Client: My target is the toxin RelE4 from Phyllobacteriaceae: MRLRYTLPALADLEGILDHIAAESPSAAKKVAKRIKVITELLQRHPEVGRLTDEDGIRRINTRPYPYLIFYEHGGDEVVIHAVRHGARDPADMQGYGGS

My starting antibody Fv is: VH: QVQLVQSGAEVKKPGSSVKVSCKASGGYIEYMRISWVRQAPGQGLEWMGWIFQPFGGQNYAQKFQGRVIITADESSNTAYMELNSLKSEDTAVYYCAKAQNTPPPPPGGQLEKYKIIWGQGTMVTVSS VL: DIVLTQTPLSLPVSLGDQASISCRSSQSLLESNGNSYFHWYLQKPGQSPKLLIYKTSFRASGVPDRFSGSGSGTDFTLKISRVEAEDLGVYFCSQPGRGFTETFGAGTKLELK

Predicted structure:
């Protein structure tokens, strides 16, 4: 399936990688690589993520890293909507509907 | 803090090409989403495209598809915008820009830190 | 592509006036989460644009509270409660989009009568 990123998702990824790279460029490279592996998995197996409360939106973790990828799939594409820190309570993540 | 410094003004003939540079400091270009926006004299802003090397690659406005090439060079920490087949209507100030995003808190948590960083602009004049 | 239409294109004011600038989107910018991703910029002569309002109603850092943004879906408004000399310039609306492209309005020149 084709992989696409919304502008909000790209902003999340930029914020994550800029922050990590400020401390360790090599750590940022490893995080980017792991996220790529997960998004490539989504292109082959788009239903592996868990459904969220938002209709059609799924989430998948990036273990060993503390990020959650929020996405949807349909037709011939997977759309990445957000990348959020998953260390917080899922109730805290409910606010994503507002942004 | 991130800064974006662009190359100097250029005068070009119709049919030629221009390549504008945008050197980043205070961060690593390979982890920045760099947008290119132009403004003709007395006119509004016009988005041309962006590059984000780790994800998404390059994305171009349909008006410029086939004429614009946006790249980045990690070794020089510099992004580039090349515009081909120049016409007089391509006379404009060309800007590079990026949003300064914070690490991912829950939405709404870092509103006061959201800002846009602009290069100083590069005047490109296309005349015969 | 999403087209943003600003009105008016020129807005003559006296200092101390209220000012209101409108921007209409050719397509709804309302996302399934209820948000509209919509920004306002101010550009002064010889300067780069500066962000005033992001996500419809949030003021950027250092922006005075006399600036306010509102709207949803297709219709967005920037208001200035009391125009000061430093507020003169050209105002642009912008949608960064939930997708892959950005667009700008044509601009509104706020100028003295």
């Amino acid at each position: 399936m084709r992989l696409r990123y919304t502008l909000p998702a790209l902003a999340d990824l930029e914020g994550i990688l800029d922050h990590i790279a400020a401390e360790s460029p090599s750590a940022a490279k490893k995080v980017a690589k792991r996220i790529k592996v997960i998004t490539e998995l989504l292109q082959r197996h788009p239903e592996v993520g868990r459904l969220t409360d938002e209709d059609g939106i799924r989430r998948i973790n990036t273990r060993p890293y503390p990020y959650l990828i929020f996405y949807e799939h349909g037709g011939d594409e997977v759309v990445i909507h957000a990348v959020r820190h998953g260390a917080r309570d899922p109730a805290d993540m409910q606010g994503y509907g507002g942004s | 803090q991130v800064q974006l410094v662009q190359s100097g003004a250029e005068v070009k003939k119709p049919g030629s090409s221009v390549k504008v540079s945008c050197k980043a400091s205070g961060g690593y270009i390979e982890y920045m989403r760099i947008s290119w926006v132009r403004q003709a004299p007395g006119q509004g802003l016009e988005w041309m495209g962006w590059i984000f090397q780790p994800f998404g690659g390059q994305n171009y406005a349909q008006k410029f598809q086939g004429r614009v090439i946006i790249t980045a060079d990690e070794s020089s920490n510099t992004a580039y915008m090349e515009l081909n087949s120049l016409k007089s209507e391509d006379t404009a100030v060309y800007y590079c820009a990026k949003a300064q995003n914070t690490p991912p808190p829950p939405p709404g948590g870092q509103l006061e830190k959201y800002k846009i960083i602009w290069g100083q602009g590069t005047m490109v004049t296309v005349s015969s | 592509d999403i087209v943003l239409t600003q009105t008016p294109l020129s807005l003559p004011v006296s200092l101390g006036d209220q000012a209101s600038i409108s921007c209409r989107s050719s397509q709804s910018l309302l996302e399934s989460n209820g948000n509209s991703y919509f920004h306002w910029y101010l550009q002064k002569p010889g300067q780069s644009p500066k962000l005033l309002i992001y996500k419809t109603s949030f003021r950027a850092s250092g922006v005075p509270d006399r600036f306010s943004g509102s709207g949803s879906g297709t219709d967005f408004t920037l208001k200035i409660s009391r125009v000061e000399a430093e507020d003169l310039g050209v105002y642009f609306c912008s949608q960064p989009g939930r997708g892959f492209t950005e667009t700008f309005g044509a601009g509104t020149k706020l100028e003295l009568k």

How does it sit?

Consultant: Both the structures and the verdicts on whether binding rises, falls or holds come from computation, not measurement. H: and L: mark the heavy and light chains, each numbered sequentially, and unprefixed residues are the target's.

The heavy chain lies along a largely helical face. In CDR-H2, H:F55 nestles among Y5, L13, L17, A32, I35 and K36, while H:F52 covers L10, L13 and E14. The acidic E14 also meets H:R33, H:K98 and H:N101. H:Y28 and H:Y31 lie around A21, and CDR-H3 prolines reach I16, H19, R84 and R88. L:F100 rests on R4 and Y5.

Client: What happens with Y to E at position H:31, R to I at H:33, F to Y at H:55 and F to K at L:100?

Consultant: That variant is far inferior to the start by the score, with no reliable pose. Two packing aromatics become charged, and the arginine beside E14 disappears. Either could hurt, but the cause is not isolated.

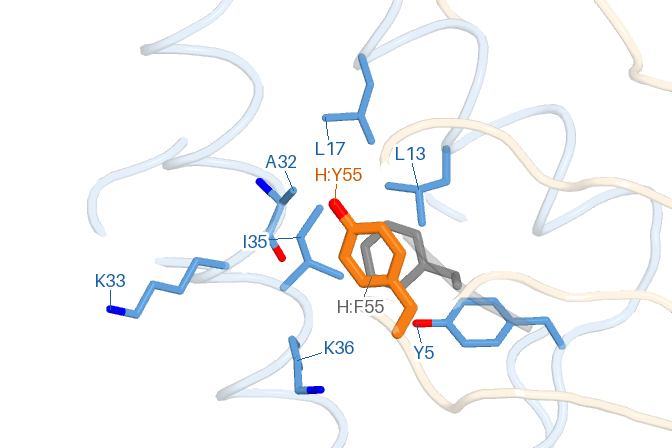
F to Y at H:55 among L13, L17 and I35, with the old side chain gray, the new orange and target residues blue. Only one of the repeated predictions is pictured each time, with dashes for its possible hydrogen bonds; the text counts only contacts that most of the models share.

Client: And R to F at position H:33, P to S at H:104 and P to V at H:107?

Consultant: By the score it is greatly inferior, and its placement is uncertain. H:R33 loses its charge, and the proline against I16 and R84 goes. Removing two prolines may also loosen CDR-H3.

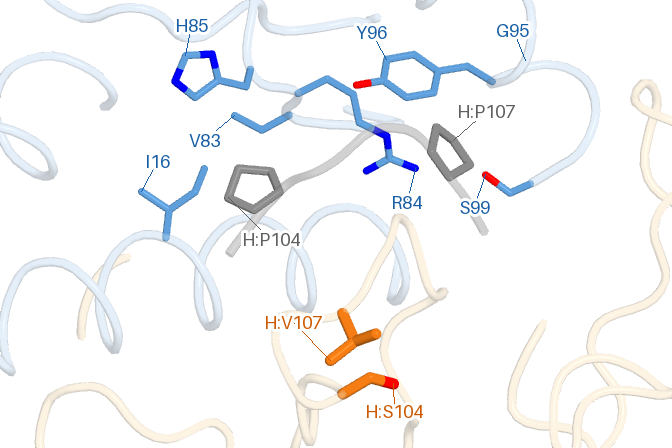
P to S at H:104 and P to V at H:107, overlaid on the earlier pose near I16, R84 and H85.

Client: How about M to K at position H:32, P to K at H:106 and N to I at L:33?

Consultant: The score makes it far inferior. H:K32 gains a salt bridge to D18, but H:K106 only grazes R88, where proline packed, perhaps because like charges repel. L:I33 gives up G97 and just brushes R84. The binder shifts, and E14 trades its salt bridge with H:K98 for one with H:R33.

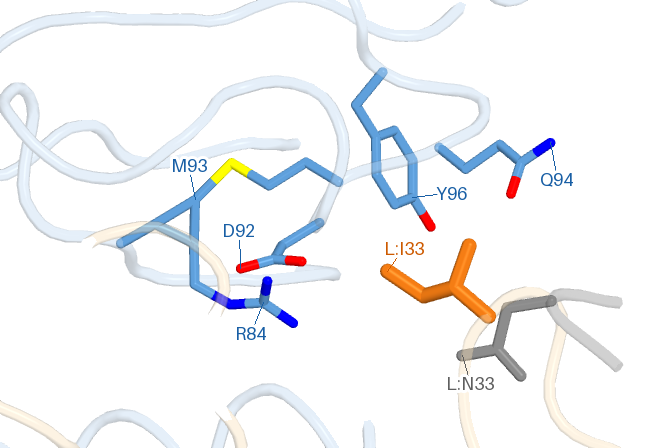
N to I at L:33 near R84 and Q94, with the old binder overlaid on the new pose.

Client: What of K to R at position H:98, N to H at H:101, P to W at L:96 and F to W at L:100?

Consultant: It is inferior by a wide margin. H:R98 keeps the E14 salt bridge, L:W100 stays on R4 and Y5, and L:W96 adds packing on L7 and A11. However, H:H101 loses the hydrogen bond to E14, and H:P104 leaves I16 as the pose moves. The extra bulk may be displacing the binder.

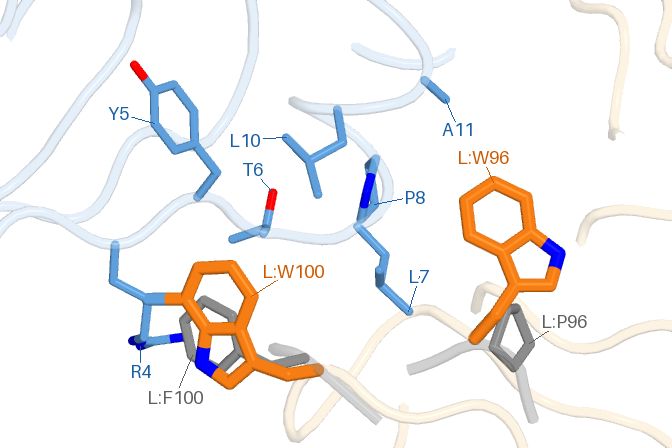
F to W at L:100 and P to W at L:96 beside Y5, L7 and A11.

Client: Suppose we take F to L at position H:55, A to M at H:99 and P to Y at H:105?

Consultant: That is inferior by the score. In a shifted pose, leucine retains only Y5 and L13 of the ring's partners. H:M99 skims E14, as alanine did, H:Y105 finds no stable contact, and H:N101 loses E14. The damage could come from either loop.

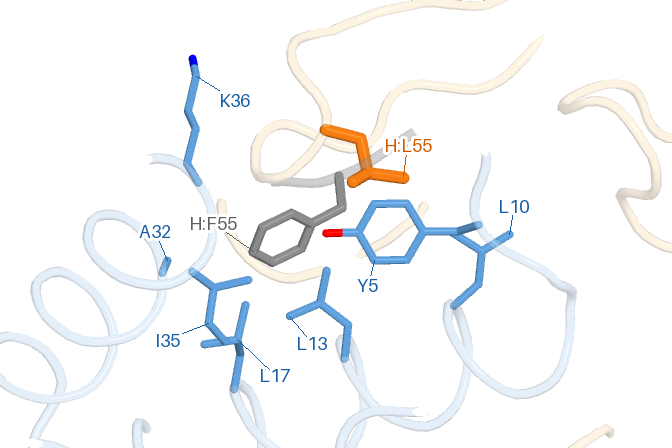
F to L at H:55 amid Y5, L13, L17 and I35.

Client: And P to K at position H:54, N to D at H:101, P to T at H:103 and N to S at L:33?

Consultant: This variant is superior by the score and becomes the running best. H:K54 exchanges proline's packing on L17 for a backbone hydrogen bond with K36, and H:T103 makes one with H19. H:D101 lets go of A11 and E14, and L:S33 leaves G97. The binder resettles with H:Y31 on K29 and A32. Replacing prolines may free the loops to form these bonds, though no single substitution can be credited.

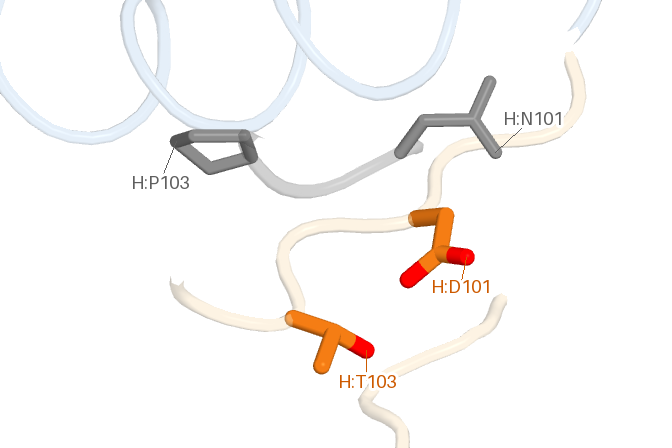
N to D at H:101 and P to T at H:103, with the old binder overlaid on the new pose and no target residue near enough to draw.

Client: From there, what about Y to D at position H:28, F to L at H:55 and P to Y at H:105?

Consultant: It scores as far inferior to the running best. H:D28 forms a salt bridge with K29 but loses P25. H:L55 leaves L17 yet stays in its hydrophobic patch. H:Y105 keeps H85 while swapping H19 for I16, and H:P107 loses R88. Tyrosine at H:105 features in both losing variants with H:L55, so it may disturb CDR-H3.

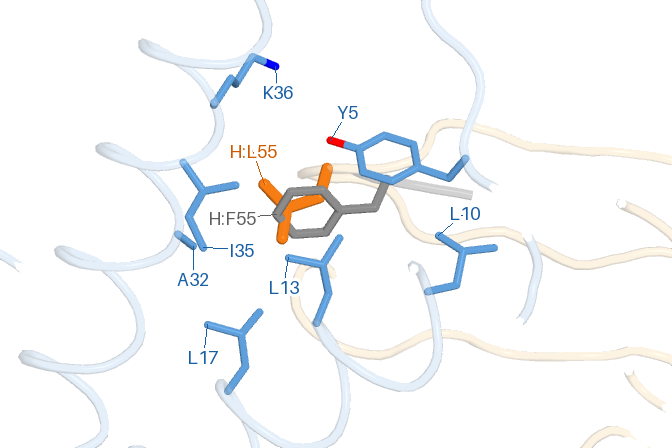
F to L at H:55 beside L13, A32, I35 and K36.

Client: How do G to L at position H:26, R to Y at H:33, G to W at H:56 and T to V at H:103 fare?

Consultant: Together they are heavily inferior by the score, yielding no trustworthy pose. Tyrosine cannot replace arginine's salt bridge to E14. Both glycines only grazed the target, but bulky replacements might strain their loops.

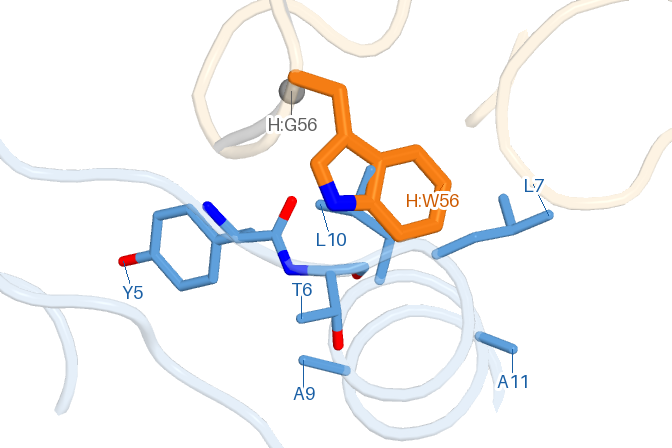
G to W at H:56, overlaid on the earlier pose near Y5, L7 and L10.

Client: And Y to W at position H:28, F to G at H:55, P to S at H:106 and P to L at H:107?

Consultant: The result is far inferior, with no dependable model of the complex. Glycine removes the side chain covering L13 and L17, probably leaving a cavity, and both prolines that lay against R88 are gone.

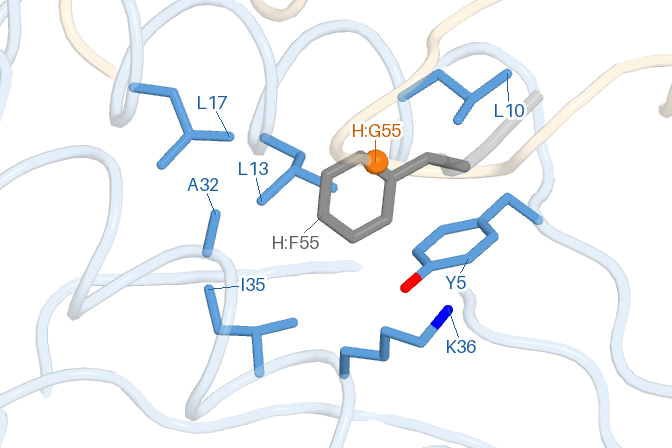
F to G at H:55 facing Y5, L13, L17 and I35.

Client: What about Y to L at position H:31, R to S at L:98 and G to E at L:99?

Consultant: The score rates it superior, so all three substitutions enter the running best. H:L31 keeps K29 and A32 and adds A28, while neighbouring H:E30 gains a salt bridge to K29, though H:P106 leaves R88. Leucine may fit this alanine-lined surface more snugly. The light-chain positions only brush L7 before and after, so their share is unclear.

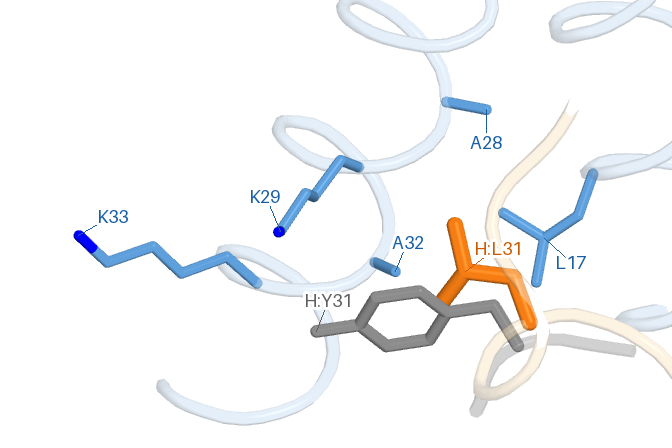
Y to L at H:31 against A28, K29 and A32.

Client: Then Y to S at position H:28, L to F at H:31, R to K at H:33 and F to V at H:52?

Consultant: That is much inferior to the new running best, and no pose is convincing. Serine and valine shrink side chains that covered P25, K29, L10 and L13, plausibly stripping away packing at two sites.

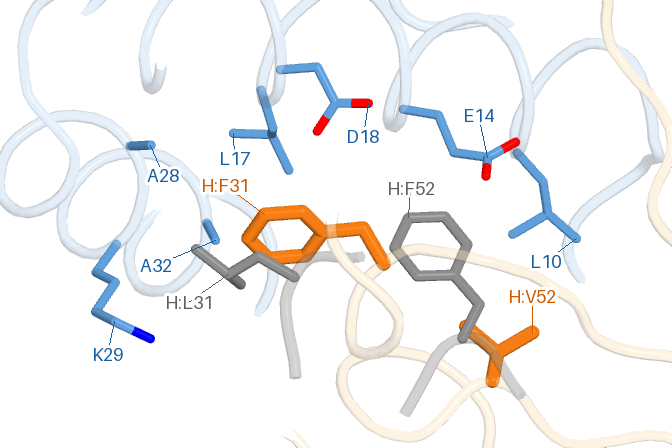
L to F at H:31 and F to V at H:52 near L10, E14, A28 and A32.

Client: How about E to Y at position H:30, R to K at H:33, G to L at H:56 and P to T at H:104?

Consultant: By the score, it is far inferior. H:K33 preserves the E14 salt bridge, and H:L56 gains Y5 and L10, but H:F55 loses Y5. H:Y30 touches K29 without glutamate's charge pairing. H:T104 leaves H19, and H:T102 leaves D18 and A22, suggesting that CDR-H3 loses its seating.

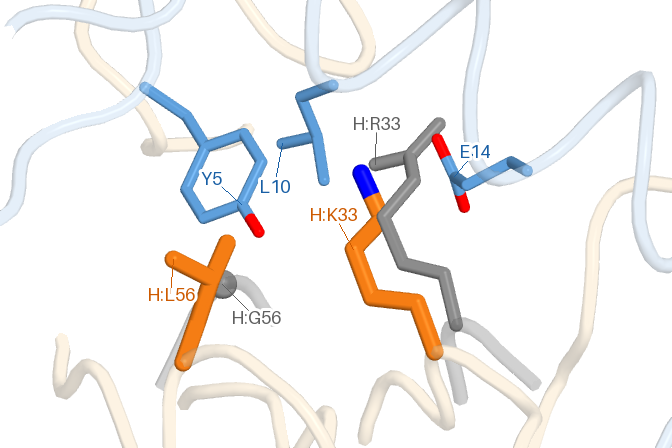
R to K at H:33 and G to L at H:56 beside Y5, L10 and E14.

Client: And F to Y at positions H:52, H:55 and L:100, with P to V at H:104?

Consultant: The score places it far below the running best. H:Y55 and L:Y100 gain hydrogen bonds to the backbones of A32 and Y5, respectively. Yet H:Y52 loses L13, H:Y55 loses I35, and both H:V104 and H:P105 come off H19. Hydroxyls may suit the hydrophobic patch poorly, though the lost proline could matter as much.

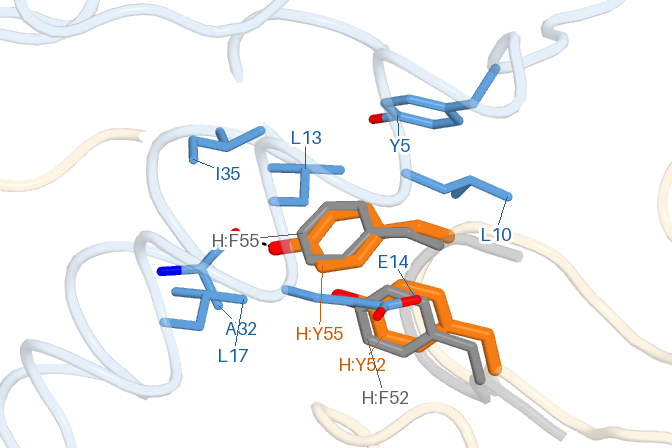
F to Y at H:55 and H:52 around L13, L17, A32 and I35.

Client: What of E to T at position H:30, W to F at H:50, T to Q at H:102 and F to Y at L:100?

Consultant: It comes out inferior. H:T30 drops the K29 salt bridge, although H:E74 supplies another. H:F50 loses a faint touch on L10, H:Q102 keeps A22 but not D18, and L:Y100 stays on L7. H:R33 also loses its salt bridge to E14, a plausible cost.

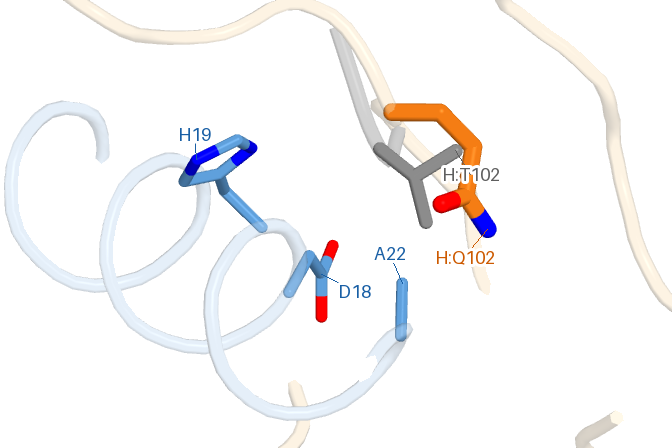
T to Q at H:102 near D18, H19 and A22.

Client: And Y to D at position H:28, E to V at H:30 and S to D at L:33?

Consultant: The score is about level, so the running best stays. H:V30 loses the K29 salt bridge, but H:D28 forms one, apparently compensating. L:D33 reaches P8, where serine had no lasting contact, while L:F100 leaves L7.

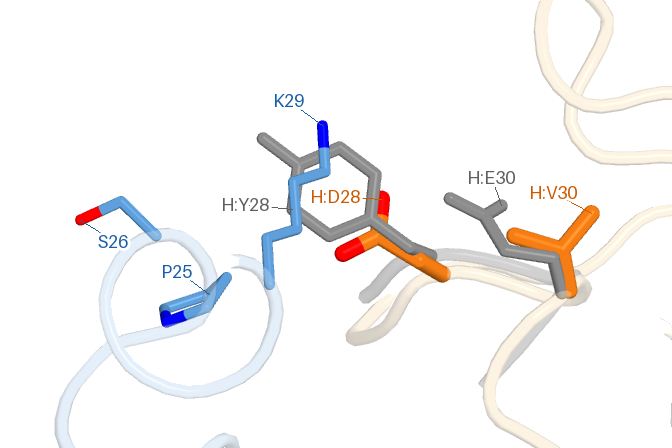
Y to D at H:28 and E to V at H:30 by P25 and K29.

Client: What about Y to D at position H:28, F to L at H:55 and S to D at L:33?

Consultant: It roughly ties, and is not carried forward. H:D28 takes over K29 from H:E30, and L:D33 meets P8. H:L55 packs against L13, A32, I35 and K36, while H:F52 picks up L17. Leucine thus seems tolerable here, pointing to H:Y105 in the earlier losses, although the backgrounds differ.

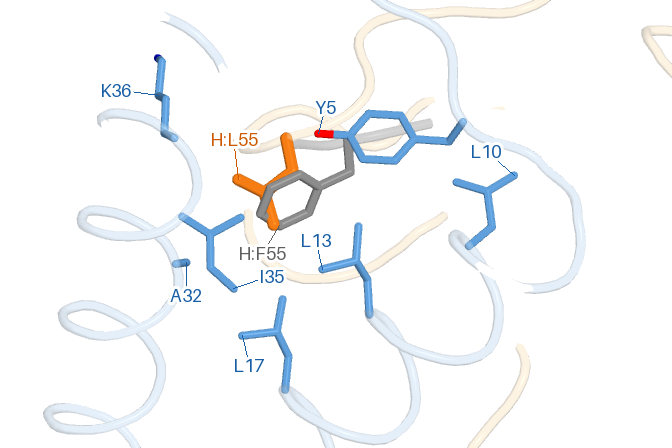
F to L at H:55 against Y5, L13, A32 and I35.

Client: Which design is best overall?

Consultant: The one carrying H:L31, H:K54, H:D101, H:T103, L:S33, L:S98 and L:E99. It is far superior to the start by the score, with a confidently predicted interface: VH: QVQLVQSGAEVKKPGSSVKVSCKASGGYIELMRISWVRQAPGQGLEWMGWIFQKFGGQNYAQKFQGRVIITADESSNTAYMELNSLKSEDTAVYYCAKAQDTTPPPPGGQLEKYKIIWGQGTMVTVSS VL: DIVLTQTPLSLPVSLGDQASISCRSSQSLLESSGNSYFHWYLQKPGQSPKLLIYKTSFRASGVPDRFSGSGSGTDFTLKISRVEAEDLGVYFCSQPGSEFTETFGAGTKLELK

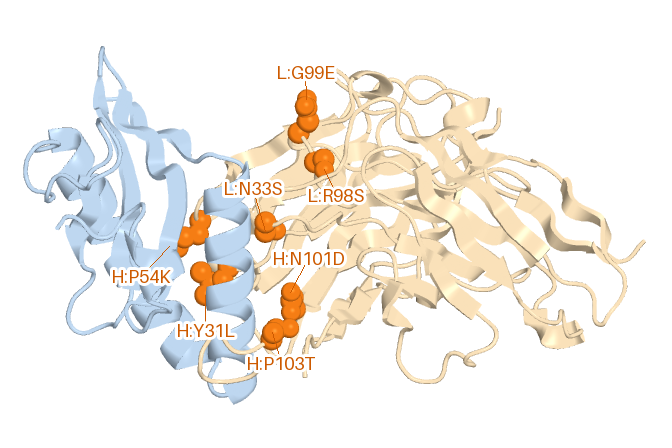
The final complex, with the target pale blue, the binder pale orange and changed side chains as orange spheres.

Client: So what does this target want?

Consultant: The predictions favor hydrophobic cover over L10, L13, L17 and I35, from phenylalanine at H:52 and phenylalanine, or possibly leucine, at H:55. They favor leucine at H:31 against A28 and A32, and charge partners around that core: H:R33 for E14, H:K98 for D18, and an acid at H:30 or H:28 for K29. H:K54 and H:D101 add backbone hydrogen bonds, H:T102 lies on D18 and A22, and prolines at H:104 and H:105 hold H19.

They disfavor replacing those prolines or H:R33, putting glycine or tyrosine at H:55, and adding bulk at H:56. Each warning comes from combined substitutions, so it remains an inference.